# Fitting a nanobody to the strands, loops and helix of a STAS domain

A binding site that mixes greasy and polar side chains poses an awkward chemical problem. Covering its hydrophobic patches pays, but nearby polar groups can lose their water in the process and then need new hydrogen-bond partners. This site, on a STAS domain-containing protein from Nitrospirota, spreads such a mixture across strands, loops and a helical face.

The target sequence: MMTEPSGTNTPQAQAENPRHLAPIGDLSIFEAGEFKEALVKLMANEGLVSLDLSNVDRVDTAAIQLMLAARKQARMLVMGIPEDLQDKLKQLGFTGQLSE

The starting nanobody (VHH): QLQLVESGGGLVQAGGSLRLSCTASGSTDSMGWFRQGPGKEREFVAYINSISGYTYYADSVKGRFTISRDNAKNTLYLQMNSLKSEDTAVYYCAAWRGKFSAEPVWGKGTRVTVSS

Computed backbone of the complex, before any changes:
Amino acid sequence: MMTEPSGTNTPQAQAENPRHLAPIGDLSIFEAGEFKEALVKLMANEGLVSLDLSNVDRVDTAAIQLMLAARKQARMLVMGIPEDLQDKLKQLGFTGQLSE
Amino acid sequence: QLQLVESGGGLVQAGGSLRLSCTASGSTDSMGWFRQGPGKEREFVAYINSISGYTYYADSVKGRFTISRDNAKNTLYLQMNSLKSEDTAVYYCAAWRGKFSAEPVWGKGTRVTVSS
């Protein structure tokens, strides 16, 4: 006699929680450690993540490198890039590499 | 602790309009709307940066939905026009607070049903 219980379709939380980050103010060497940790958490699960840079002020080269590395590791939508940062990216030879 | 309360959901005919509201118990840095249709994963709908005013929309709702915010009331709105049956979902308000916070606070959701 088979006594196996019928399978259960347990509702499963999807790992589709939005992953979003909107830093405020400077992203300098003083913030780089916290910013890196935040980016690692942002990319902890699969799926599209987003980064809104519309409220950043100064962004130094370390923070730029962190964001470029994160974009290579995850599907990341980077939005709201301020004009000053756009100009800096161009000067560094990274035109378009944070955005599409 | 930040709390979000959605309202404005209901039954509406295709082609109709509906406005959702989400009131936050305190200040937020950015907010958004997400939705989960029957048997589907939760998906992004619309986003607003509460400070800069920057907005961003999913392609499926561009031109039909408008996100806005009343900062004095700590209230987020989603004006939904030209509704389609595929817009049927539970709509969730999300808010982010903190310079480096990646995890939002979620509301309980409000149901929108679009009938043919």

Numbering runs sequentially along each chain and follows no antibody scheme. All structures and binding outcomes here were predicted by computer, not measured. Each round made one substitution in the parent sequence, meaning the best design up to that point.

## Round 1: Y54→K

Following Y54→K, the complex was predicted to be far less stable. The binder's Y54 had rested against target S54, M79 and G80, where strands give way to loops. With lysine, the nanobody could not be placed reliably, perhaps because a flexible, charged chain is a poor stand-in for a flat ring. Tyrosine stayed.

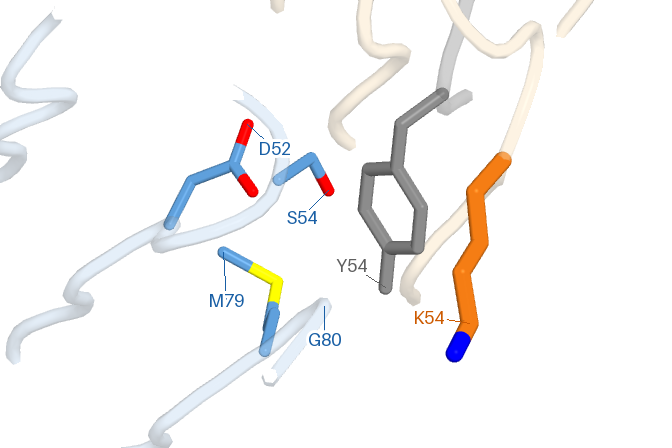
Y54→K beside target D52, S54, M79 and G80, with the old side chain in gray, the new one in orange and target residues in blue. Throughout, dashed lines are the polar contacts of just the one model drawn; the text goes by what most predictions agree on, which may be fewer bonds.

## Round 2: Y54→H

Per the model, binding after Y54→H moved sharply downward from the parent sequence. Histidine kept a ring, but a smaller and more polar one, and no trustworthy arrangement emerged. Aromatic character alone was apparently not enough for the patch around target M79, and the substitution was dropped.

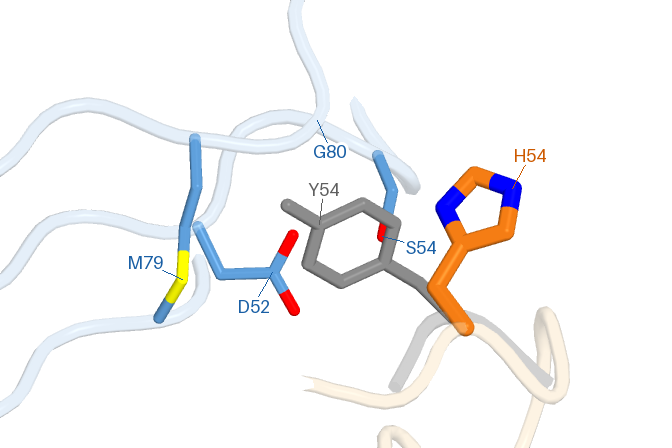
Y54→H laid onto the parent's pose, near target D52, S54, M79 and G80.

## Round 3: S52→L

With S52→L in the binder, the complex was expected to be much less stable. The binder's serine had sat against target S54 and formed a hydrogen bond to it. Leucine removed the hydroxyl and added bulk. Either could have mattered, as the variant's placement was too uncertain to interpret. Serine was kept.

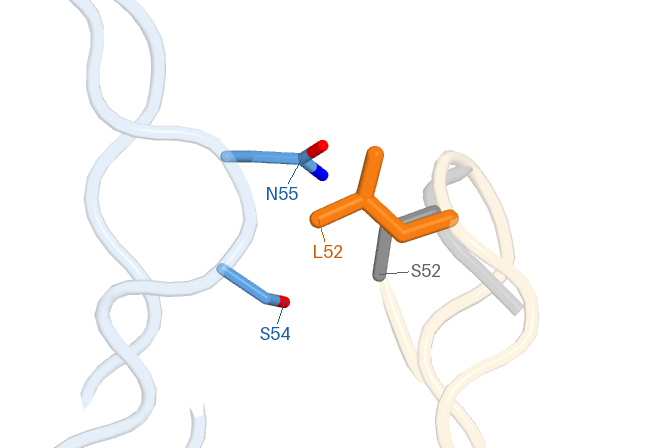
S52→L laid onto the parent's pose, beside target S54 and N55.

## Round 4: S30→V

The prediction for S30→V was unfavorable. The binder's S30 had only grazed target H20 and A22, yet the valine variant had no dependable binding geometry. Such faint contacts do not explain the loss. The parent sequence stood.

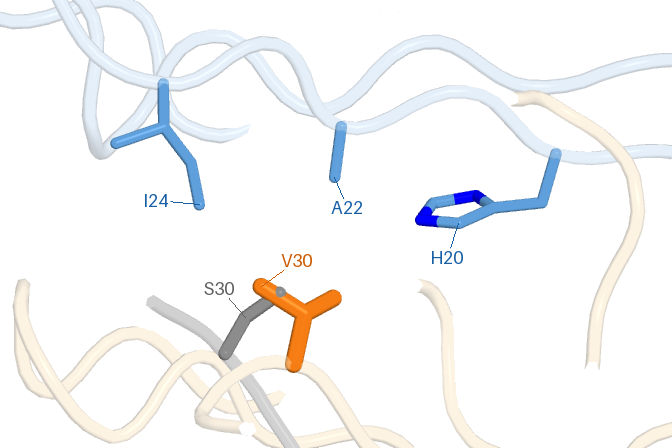
S30→V near target H20, A22 and I24.

## Round 5: S52→D

The computed effect of S52→D on binding was strongly detrimental, and the variant's contacts could not be assigned. Aspartate is polar, but it is larger than serine, carries a charge and normally cannot donate a side-chain hydrogen bond. The pairing with target S54 seemed to need more than polarity, so serine remained.

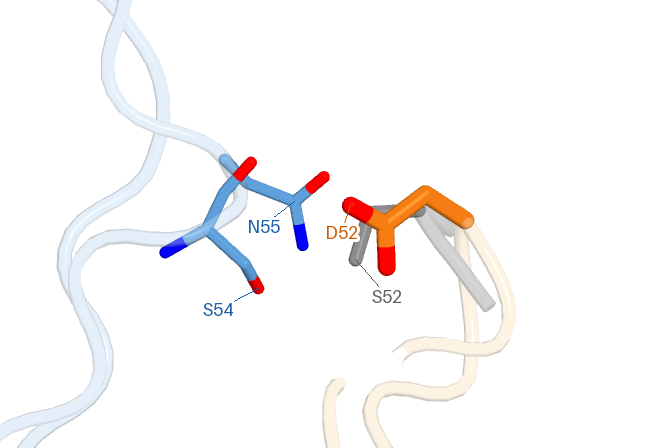
S52→D beside target S54 and N55.

## Round 6: F100→W

Following F100→W, the modelled complex was more stable. The binder's F100 had nestled against target loop residue L27 and helical residues E31, E34, F35 and A38. Tryptophan met the same partners, and its larger ring system probably covered them more fully, including the nonpolar stems of the glutamates.

Elsewhere, binder K99 lost its hydrogen bond to the backbone of target D26. W100 entered the parent sequence despite that loss.

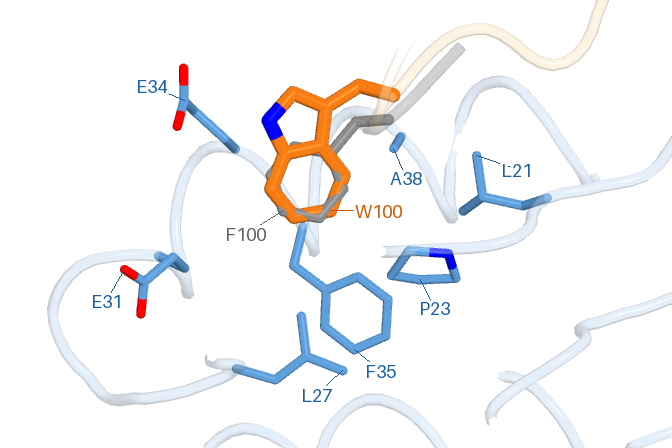
F100→W among target L21, P23, L27, E31, E34, F35 and A38.

## Round 7: W100→S

Per the model, binding after W100→S fell far below that of the new parent sequence. The variant had no reliable placement, and serine is presumably too short to span the surface from target L27 to A38 as either aromatic residue had. Tryptophan was retained.

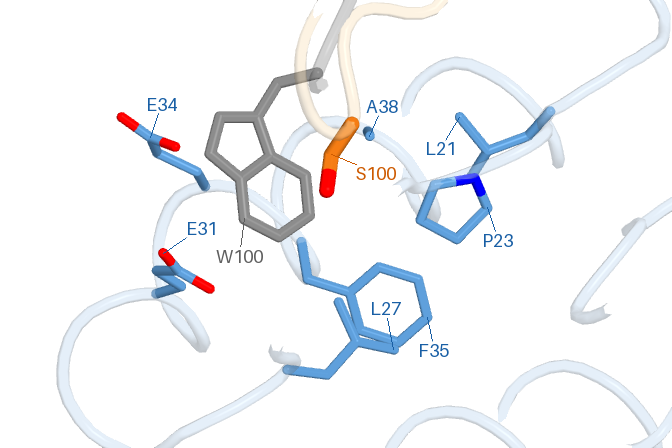
W100→S among target L21, P23, L27, E31, E34, F35 and A38.

## Round 8: D29→V

Once the binder acquired D29→V, the complex was predicted to be more stable. Aspartate had leaned on target I24, whereas valine reached both A22 and I24 in the same loop. Replacing a carboxylate with a compact hydrocarbon plausibly suited these nonpolar neighbors.

Binder K99 also gained packing against target P23 and I24, as did binder W100 against P23. V29 was carried forward with W100.

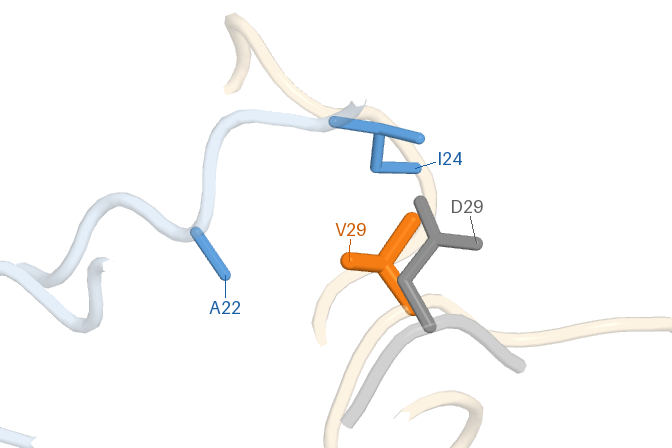
D29→V beside target A22 and I24.

## Round 9: Y54→R

The prediction for Y54→R was strongly unfavorable. Tyrosine's contacts with target S54, M79 and G80 gave way to an unresolved binding mode. Arginine has a flat tip, but it is charged and sits on a long, flexible linker, which probably made it a poor match for this uncharged patch. It was not kept.

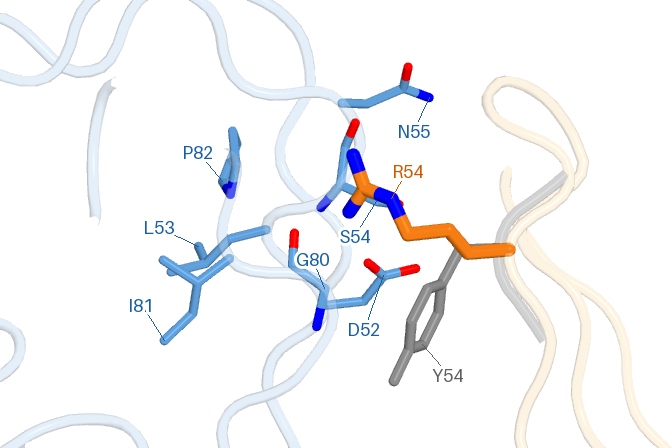
Y54→R laid onto the parent's pose, near target residues including D52, S54, N55 and G80.

## Round 10: E103→L

The computed effect of E103→L on binding was roughly neutral. Both glutamate and leucine lay against target R19, suggesting that a negative charge was not essential at this binder position. In the variant, binder E41 also came close to the like-charged target E16. With no clear gain, E103 stayed.

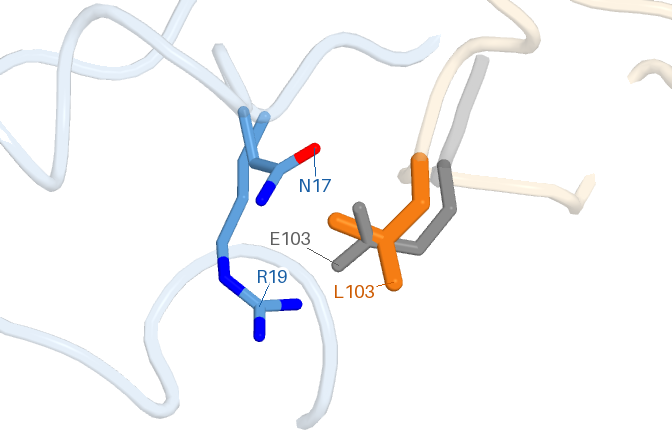
E103→L beside target N17 and R19.

## Round 11: Y54→K

Following Y54→K, this time alongside V29 and W100, the predicted complex was far less stable. Lysine still touched target S54 but lost M79 and G80, and binder E103 no longer rested on target R19. This supported the idea that tyrosine mattered for covering the methionine and its neighboring glycine. The parent sequence was unchanged.

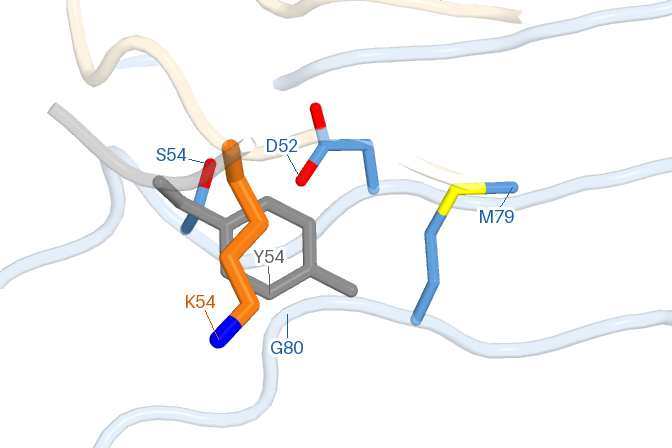
Y54→K beside target D52, S54, M79 and G80.

## Round 12: Y56→L

Per the model, binding after Y56→L moved neither clearly up nor down. The binder's tyrosine had lain across target strand residues L77 and M79, which leucine only brushed. Close packing here seemed to matter little, at least with a hydrophobic replacement. Y56 remained.

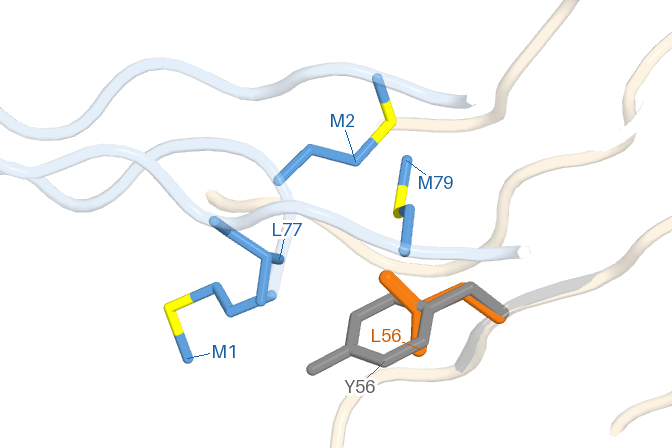
Y56→L near target M1, M2, L77 and M79.

## Round 13: Y47→P

With Y47→P in the binder, the complex was expected to be far less stable. Y47 had formed hydrogen bonds to target H20 and D52 while pressing against both and against M79. Proline offers neither the hydroxyl nor the aromatic ring, and it may also have distorted the nanobody's backbone. The variant found no convincing orientation and was set aside.

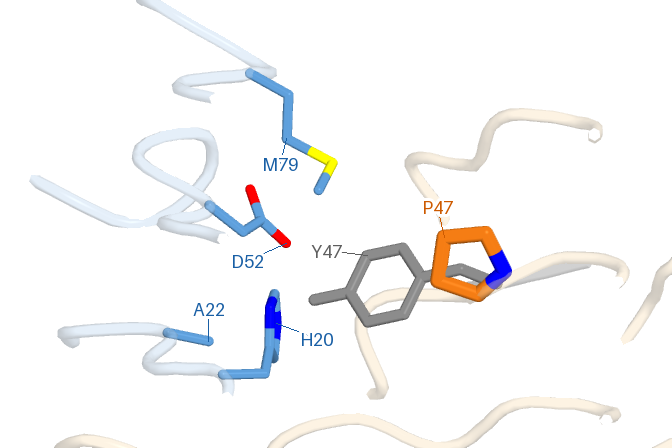
Y47→P laid onto the parent's pose, near target H20, A22, D52 and M79.

## Round 14: S52→Y

The prediction for S52→Y was strongly unfavorable, with no dependable structure to inspect. Tyrosine has a hydroxyl, but holds it much farther out than the serine that had bonded to target S54. Leucine, aspartate and tyrosine are all larger than serine, so limited room is one explanation that fits them all. The binder kept S52.

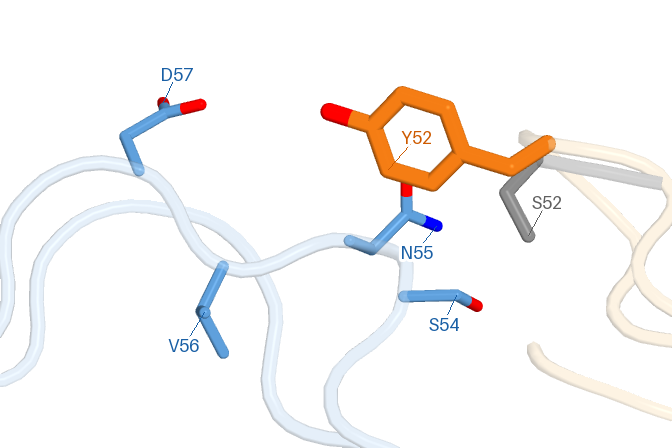
S52→Y laid onto the parent's pose, near target S54, N55, V56 and D57.

## Round 15: A102→V

The computed effect of A102→V on binding was favorable. The binder's alanine had touched target L42 and made a backbone-to-backbone hydrogen bond with target H20. Valine preserved both and also reached target L21 and K41, probably filling spare room between strand and helix.

Binder W100 gained packing against target E31, while binder E103 lost its packing against target R19. V102 joined the parent sequence.

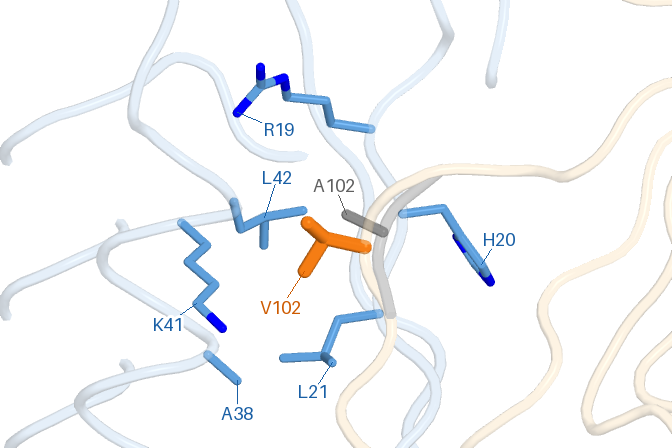
A102→V among target R19, H20, L21, A38, K41 and L42.

## Round 16: V29→Y

Following V29→Y, the modelled complex was less stable. Tyrosine kept contact with target I24 but lost A22, and a new hydrogen bond from binder W96 to the backbone of target P18 did not make up the difference. Like aspartate, tyrosine appeared to fit this loop less neatly than valine, which stayed.

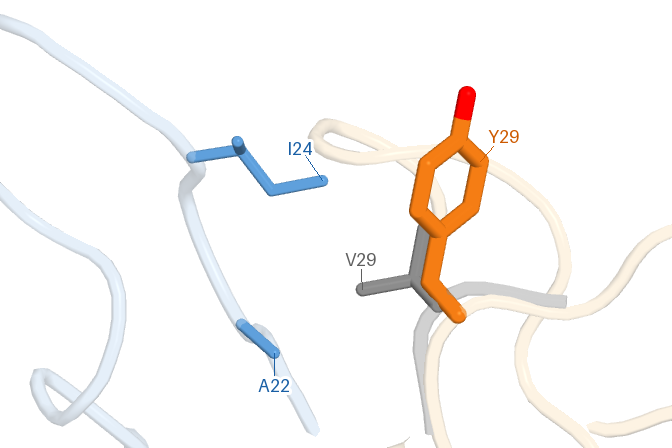
V29→Y beside target A22 and I24.

## The best design: D29→V/F100→W/A102→V

The top-ranked variant carried D29→V/F100→W/A102→V. Its predicted binding was far better than that of the starting design, and its interface was modelled with confidence.

Its sequence: QLQLVESGGGLVQAGGSLRLSCTASGSTVSMGWFRQGPGKEREFVAYINSISGYTYYADSVKGRFTISRDNAKNTLYLQMNSLKSEDTAVYYCAAWRGKWSVEPVWGKGTRVTVSS

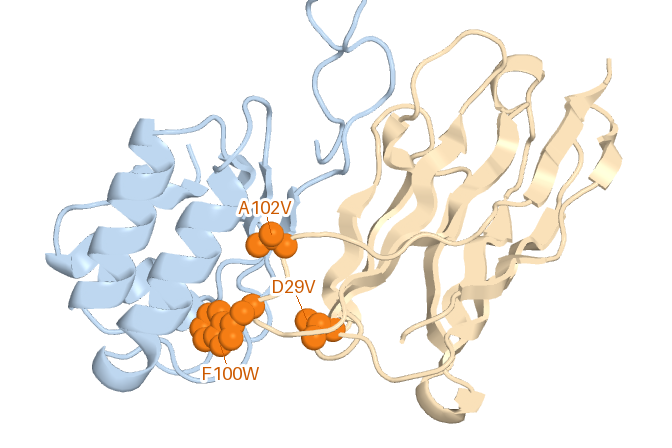
The whole final complex, with the target in pale blue, the binder in pale orange and the side chains of D29→V/F100→W/A102→V as orange spheres.

## What this target wants from a binder

The predictions favored hydrophobic side chains sized to their surroundings. Binder position 100 did best with a large aromatic against target L27 and the helix around F35. Valine suited position 102, between target L21 and L42, with its backbone bonded to target H20. Valine also suited position 29, against target A22 and I24, where aspartate and tyrosine ranked lower.

Along the target's strands and adjoining loops, the predictions favored keeping binder Y47 for its hydrogen bonds to target H20 and D52, the small binder S52 for its bond to target S54, and binder Y54 over target M79 and G80. Positions 56 and 103 were more forgiving, each accepting leucine with little predicted change.

On the binder, the predictions argued against proline at 47, larger residues at 52, lysine, arginine or histidine at 54, serine at 100 and, for reasons the contacts left unclear, valine at 30.